User: The target is a cupin type-2 domain-containing protein from Prochlorococcus.

Target sequence: MKLKKFVPFCFLFIGTLALPQPSLAEEKIEVIPIIQSSKGLSGKNFNYLEGKPELRLLKVKIPVGLKTPIHTHPSPMLIHVTRGRLKHVRGEEINFFRAGDAFIESNNGGPHYVKNVGKKPAILHVGVVSVVGMPTAINK

Starting minibinder: QERLSNEELLRRAREYLREARAADDDDDADGEGGALADAALQEAYRKARELFSRNGNTELFLRFVEDDDDVQ

Expert: All structures and binding effects here are a model's predictions, not measurements.

User: In the binder's second helix, Ala35 grazes target Arg98 and Arg49 rests against target Glu92. Would A35D/R49H make the binder better?

Expert: Probably not; predicted binding is worse. Asp35 forms a salt bridge with Arg98 and His49 hydrogen-bonds to Glu92. Losing a positive charge beside Glu92 may outweigh these gains, but neither mutation is tested alone.

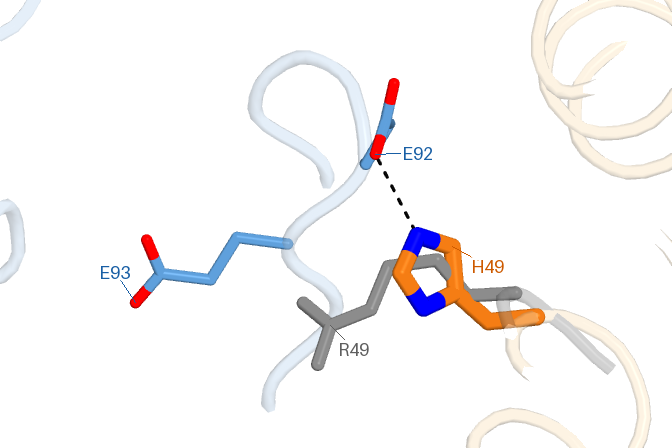
R49H near target Glu92 and Glu93, with the old side chain gray, the new one orange and target residues blue. Each close-up shows one of several predicted models, with close polar atoms joined by dashes; the discussion ignores those that don't recur across predictions.

User: Binder Ala37, in helix 2, brushes target Arg85. Asp69, in helix 3, pairs with target Lys87 and hydrogen-bonds to Tyr113 and Lys115. Could A37N/D69M boost predicted affinity?

Expert: No, it is predicted to weaken binding. The model cannot place this variant reliably. I suspect the loss of Asp69's negative charge among the target's lysines, though Asn37 may contribute.

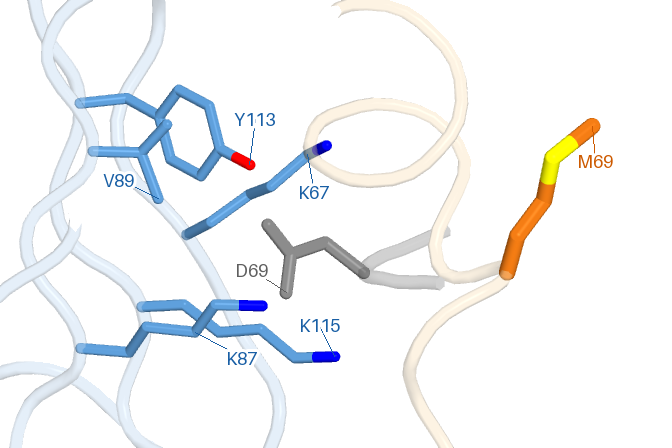
D69M overlaid on the earlier pose, with target Lys67, Lys87, Tyr113 and Lys115.

User: Binder Thr58, in helix 3, touches target Glu92. Should T58R go into the affinity-maturation round?

Expert: It is optional; predicted binding seems unaffected, so Thr58 stays. Arg58 adds a salt bridge with Glu92, perhaps too exposed to water to be worth much.

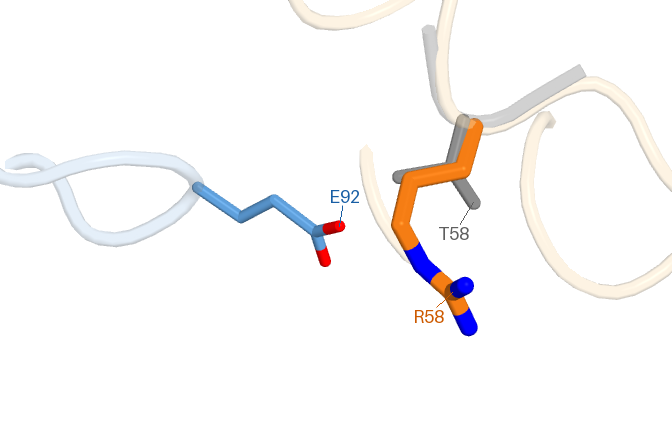
T58R beside target Glu92.

User: Binder Arg49 contacts target Glu92, and Val65, in helix 3, sits against target Val89 and Ile94. Is the binder worse after R49H/V65W than the running best?

Expert: Yes, it is predicted to bind far worse, and no dependable pose emerges. Tryptophan may be too large for the spot valine fills, although His49 shares the suspicion.

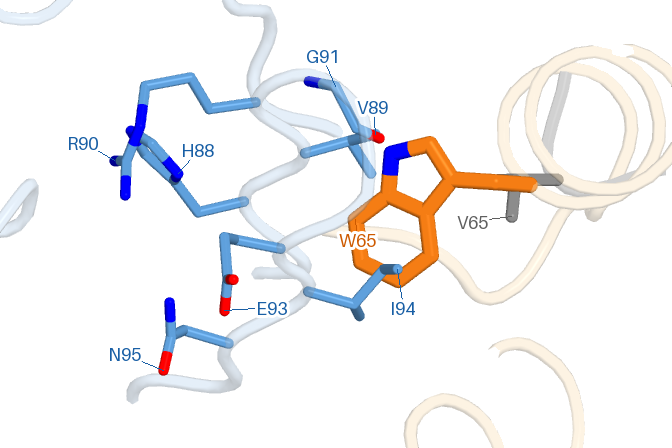
V65W superimposed on the earlier pose, near target Val89 and Ile94.

User: Binder Gly34, in helix 2, makes a backbone hydrogen bond to target Arg98. Phe61, in helix 3, lies against target Glu92 and Ile94. Would G34W/F61K make the binder better?

Expert: Probably not; it looks far worse in the prediction, and its placement is uncertain. Tryptophan could crowd a close backbone approach, while lysine removes an aromatic partner for Ile94. Either might be responsible.

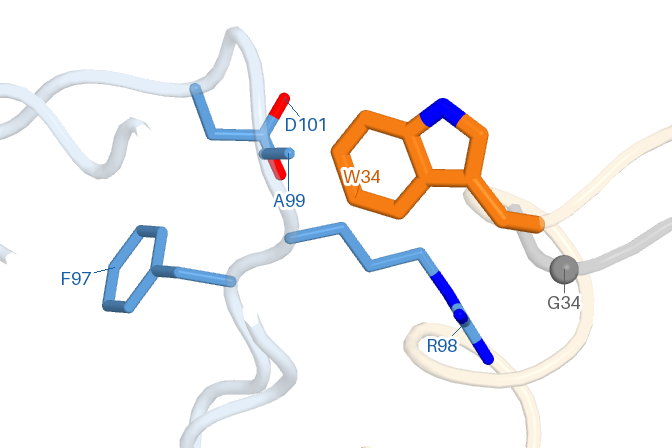
G34W laid onto the earlier pose, near target Phe97, Arg98 and Ala99.

User: Binder Tyr45, in helix 2, lies against target Lys87, Ile94 and Phe96, and hydrogen-bonds to that lysine. Could Y45F boost predicted affinity?

Expert: Yes, it is predicted to boost binding, and this becomes the running best. Phe45 gives up the hydrogen bond but touches the same residues, while binder Asp69 replaces Asp70 as the partner of target Lys67. The ring seems to be what matters on this largely nonpolar patch, where a hydroxyl may be costly to bury.

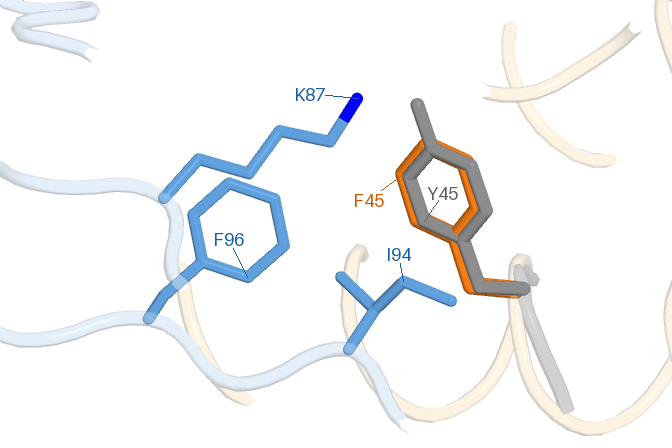
Y45F with target Lys87, Ile94 and Phe96.

User: Binder Ala35 skims target Arg98. Asp38, also in helix 2, pairs with target Arg85, touches Phe96 and lies near the like-charged Asp101. Should A35R/D38N go into the maturation round?

Expert: It is optional; computed binding hardly changes, so the pair is left out. Arg35 still only skims Arg98, and Asn38 hydrogen-bonds to Arg85 while retaining Phe96. Losing the salt bridge may be offset by removing repulsion from Asp101.

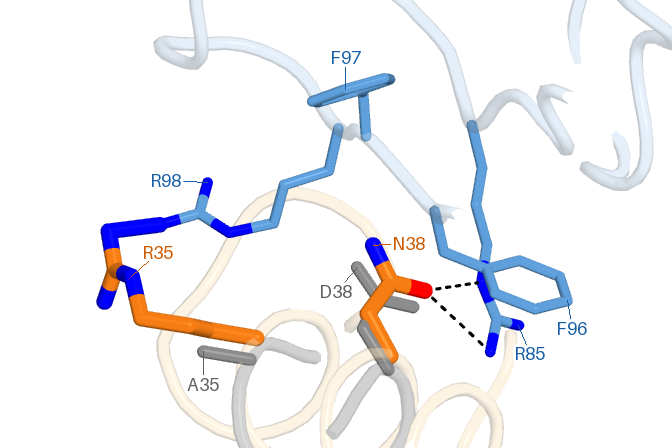
A35R/D38N with target Arg85, Phe96, Phe97 and Arg98.

User: Binder Ala29, in the loop before helix 2, and Ser53, in that helix, make no lasting target contact. Is the binder worse after A29D/S53R than the running best?

Expert: No, it is predicted to bind better, and both mutations are kept. Asp29 touches target Lys120, and Arg53 forms a salt bridge with target Glu92. Each brings a complementary charge to the interface, so either could supply the gain.

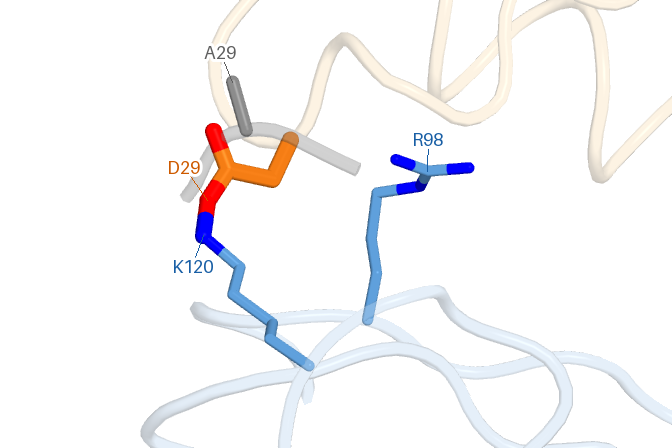
A29D near target Arg98 and Lys120.

User: Binder Asp38 now pairs with target Arg85 and Arg98, still near Phe96 and Asp101. Gln42, a helical turn along, touches target Asn95 and Phe96 and hydrogen-bonds to the latter's backbone. Would D38V/Q42T make the binder better?

Expert: Probably, yes; the predicted gain is large, making this the running best. Val38 nestles against target Arg85, Phe96, Phe97 and Arg98, and Thr42 preserves the backbone hydrogen bond. Binder Asp29 now pairs with Arg85. Nonpolar packing without repulsion from Asp101 may suit position 38 better than salt bridges, though Thr42 could share the credit.

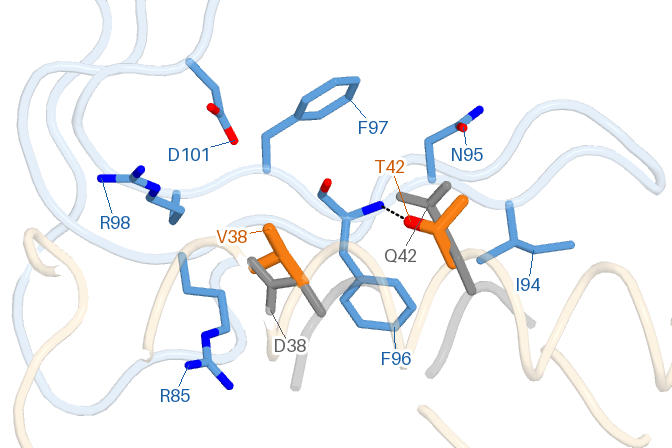
D38V/Q42T with target Arg85, Asn95, Phe96, Phe97, Arg98 and Asp101.

User: Binder Val38 has that packing, and Phe61 meets target Glu92 and Ile94. Could V38P/F61Y boost predicted affinity?

Expert: No, predicted binding falls sharply. Pro38 loses target Arg85, and Tyr61 hydrogen-bonds to Glu92's backbone but leaves Ile94. Proline may distort helix 2, and the new hydroxyl may draw the ring away from its nonpolar partner.

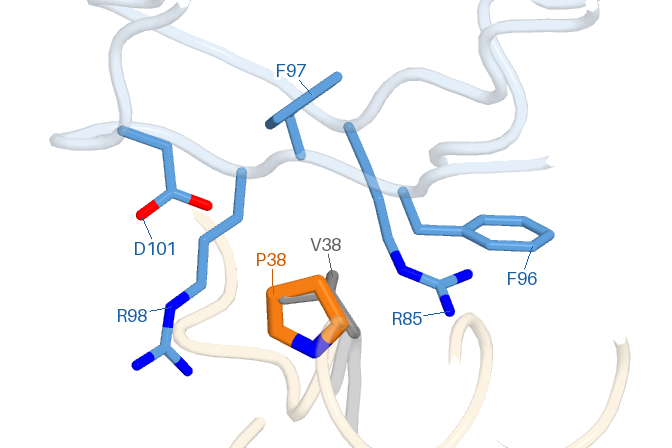
V38P with target Arg85, Phe96, Phe97 and Arg98.

User: Binder Asp29 touches target Gly84 and pairs with Arg85. Should D29E go into the maturation round?

Expert: It is optional; predicted binding stays level, and Asp29 remains. Glu29 moves to target Gly118 and Lys119, hydrogen-bonding to the latter's backbone, while binder Asp30 pairs with target Lys120. The loop seems able to swap partners on this basic surface at little cost.

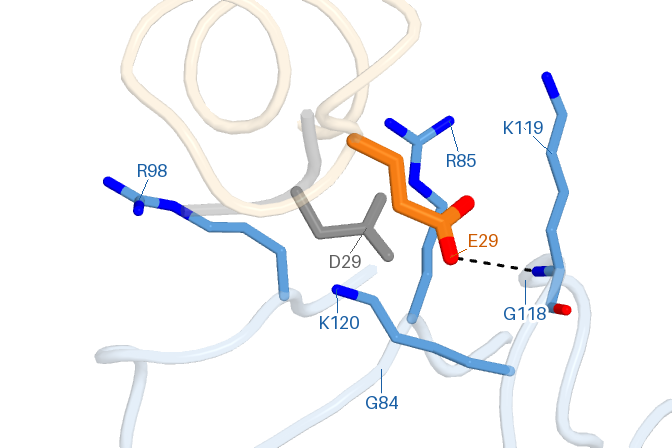
D29E near target Gly84, Arg85, Gly118, Lys119 and Lys120.

User: Binder Gly34 now only grazes target Arg85 and Arg98, and Ala35 grazes Arg98. Is the binder worse after G34W/A35Q than the running best?

Expert: Yes, modelled binding is far worse. Trp34 reaches target Arg85 and Val117, and Gln35 leans on Arg98, but binder Asp29 loses target Gly84. The added contacts don't explain the drop. Both Trp34 variants fare badly, so bulk there may disturb the adjoining loop.

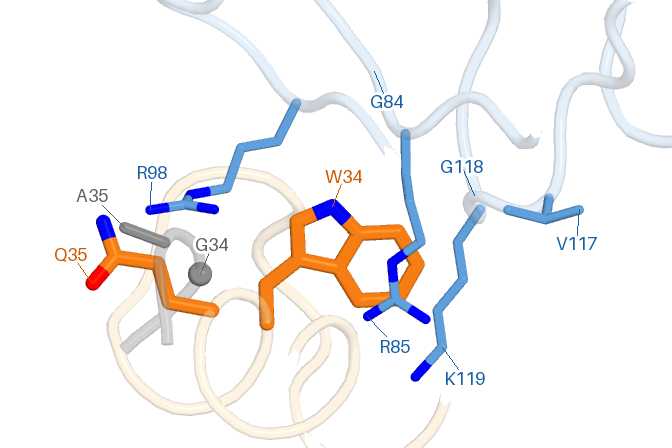
G34W/A35Q with target Gly84, Arg85, Arg98 and Val117.

User: In the binder's loop, Asp30 makes a backbone hydrogen bond to target Arg98, while Phe45 covers target Ile94 and Phe96. Would D30T/F45L make the binder better?

Expert: Probably not; the prediction is much worse. Both new residues keep those contacts, and Thr30 adds target Ala99. However, binder Thr42 loses target Asn95 and Phe96, and binder Asp68 loses target Lys87. Leucine may seat the helix less well than a ring does, though the loop's lost charge could also matter.

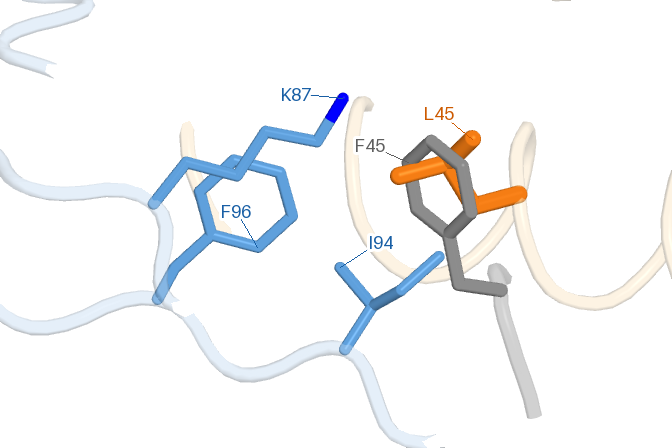
F45L with target Lys87, Ile94 and Phe96.

User: Binder Asp69 forms salt bridges with target Lys67 and Lys87 and hydrogen bonds with Tyr113 and Lys115. Could D69K boost predicted affinity?

Expert: No, it is predicted to weaken binding greatly. Lys69 holds no stable target contact, presumably because the target's lysines repel it. This single mutation supports the earlier suspicion about Met69: the site favors a negative charge.

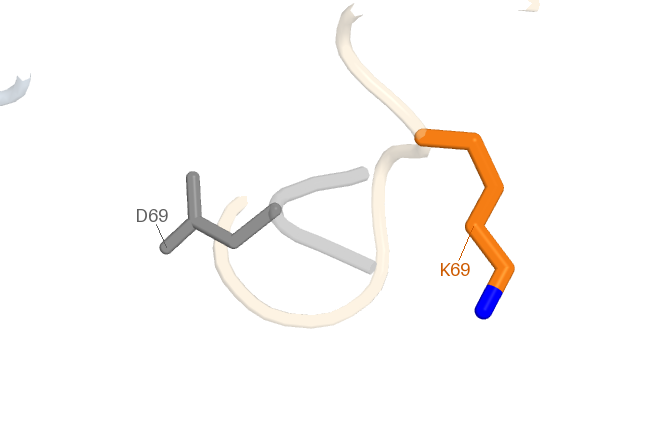
D69K, with the old binder laid onto the new pose and no target residue close enough to draw.

User: Binder Leu41, in helix 2, touches target Phe96, and Phe61 contacts target Glu92 and Ile94. Should L41M/F61K go into the maturation round?

Expert: No; it seems to undermine predicted binding severely, leaving no trustworthy pose. Every replacement of Phe61 accompanies a large drop, suggesting that its nonpolar ring matters, but each comes with another mutation.

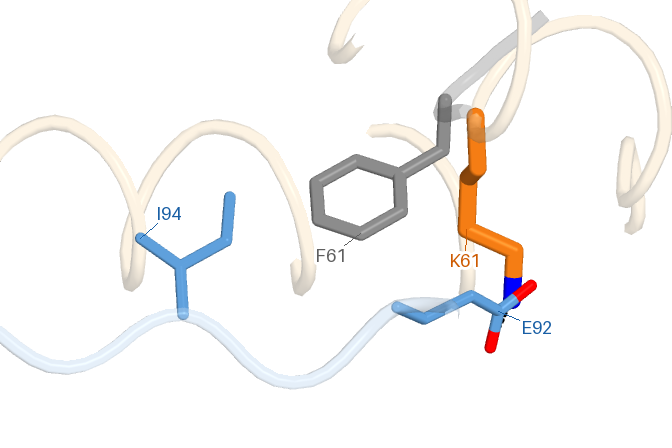
F61K with target Glu92 and Ile94.

User: Binder Leu41 rests on target Phe96, and Arg53 pairs with target Glu92. Is the binder worse after L41F/R53K than the running best?

Expert: Yes, it is expected to bind far worse. Phe41 still meets Phe96, but Lys53 loses Glu92, and binder Asp69 loses its salt bridges to target Lys67 and Lys87. Lysine may lack arginine's reach, or the larger residue at 41 may shift the binder.

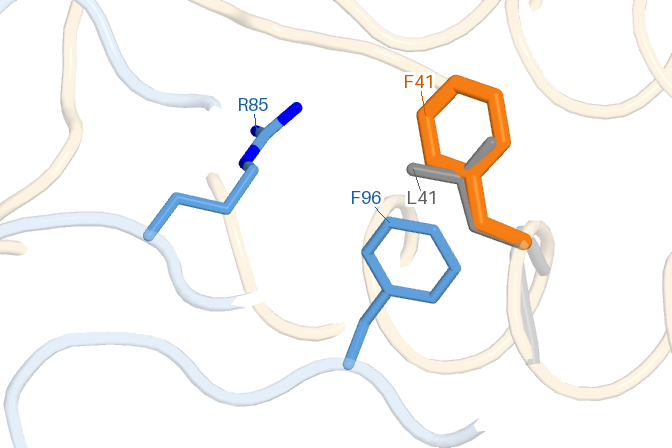
L41F with target Arg85 and Phe96.

User: Binder Val38 packs against target Arg85 and Phe96 through Arg98, while Thr42 touches target Asn95 and bonds to Phe96's backbone. Would V38N/T42Q make the binder better?

Expert: Probably not; it looks far worse in the model. Asn38 hydrogen-bonds to target Arg85 and the Phe97 backbone, and Gln42 to the Ile94 and Phe96 backbones. Yet binder Asp68 loses target Lys87, and binder Asp69 loses target Lys67. Extra hydrogen bonds apparently cannot replace the compact fit of valine and threonine.

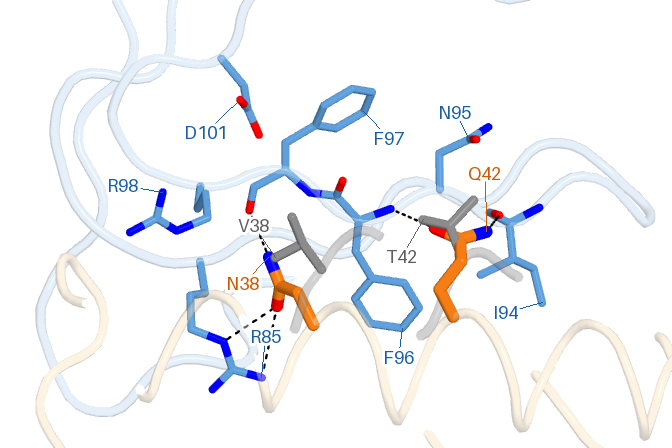
V38N/T42Q with target Arg85, Ile94, Phe96, Phe97 and Arg98.

User: Which design comes out best, and what does this target want?

Expert: The best carries A29D/D38V/Q42T/Y45F/S53R, accumulated over three steps. It is predicted to bind far better than the start, with a confidently modelled interface.

Its sequence is: QERLSNEELLRRAREYLREARAADDDDDDDGEGGALAVAALTEAFRKARELFRRNGNTELFLRFVEDDDDVQ

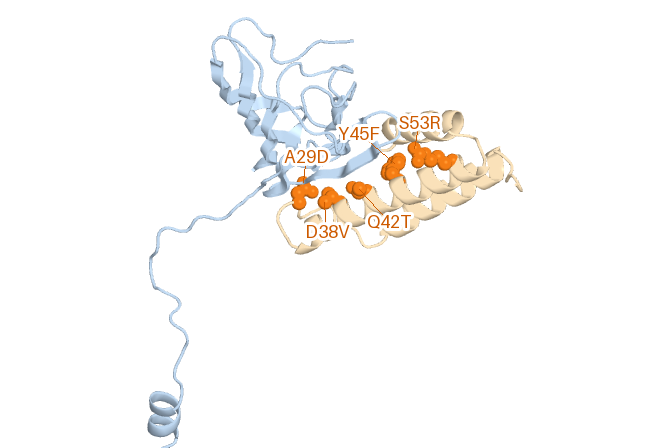
The final complex, with the target pale blue, the binder pale orange and side chains that differ from the start as orange spheres.

The predictions favor a nonpolar center over target Val89, Ile94 and Phe96. On the binder, that means compact valines at 38 and 65, leucine at 41 and phenylalanines at 45 and 61, with Thr42 hydrogen-bonding to the target backbone.

Around that center, they favor complementary charges: binder Asp68 and Asp69 toward the target's Lys67 and Lys87 patch, an acidic loop including Asp24 and Asp29 toward target Arg85, and Arg53 toward target Glu92.

They most clearly disfavor a positive charge at binder position 69. On evidence from paired mutations, also avoid tryptophan at 34 or 65, proline at 38, histidine at 49 and replacements for Leu41 or Phe61. An added salt bridge or hydrogen bond does not by itself ensure better predicted binding, especially when it costs nonpolar packing.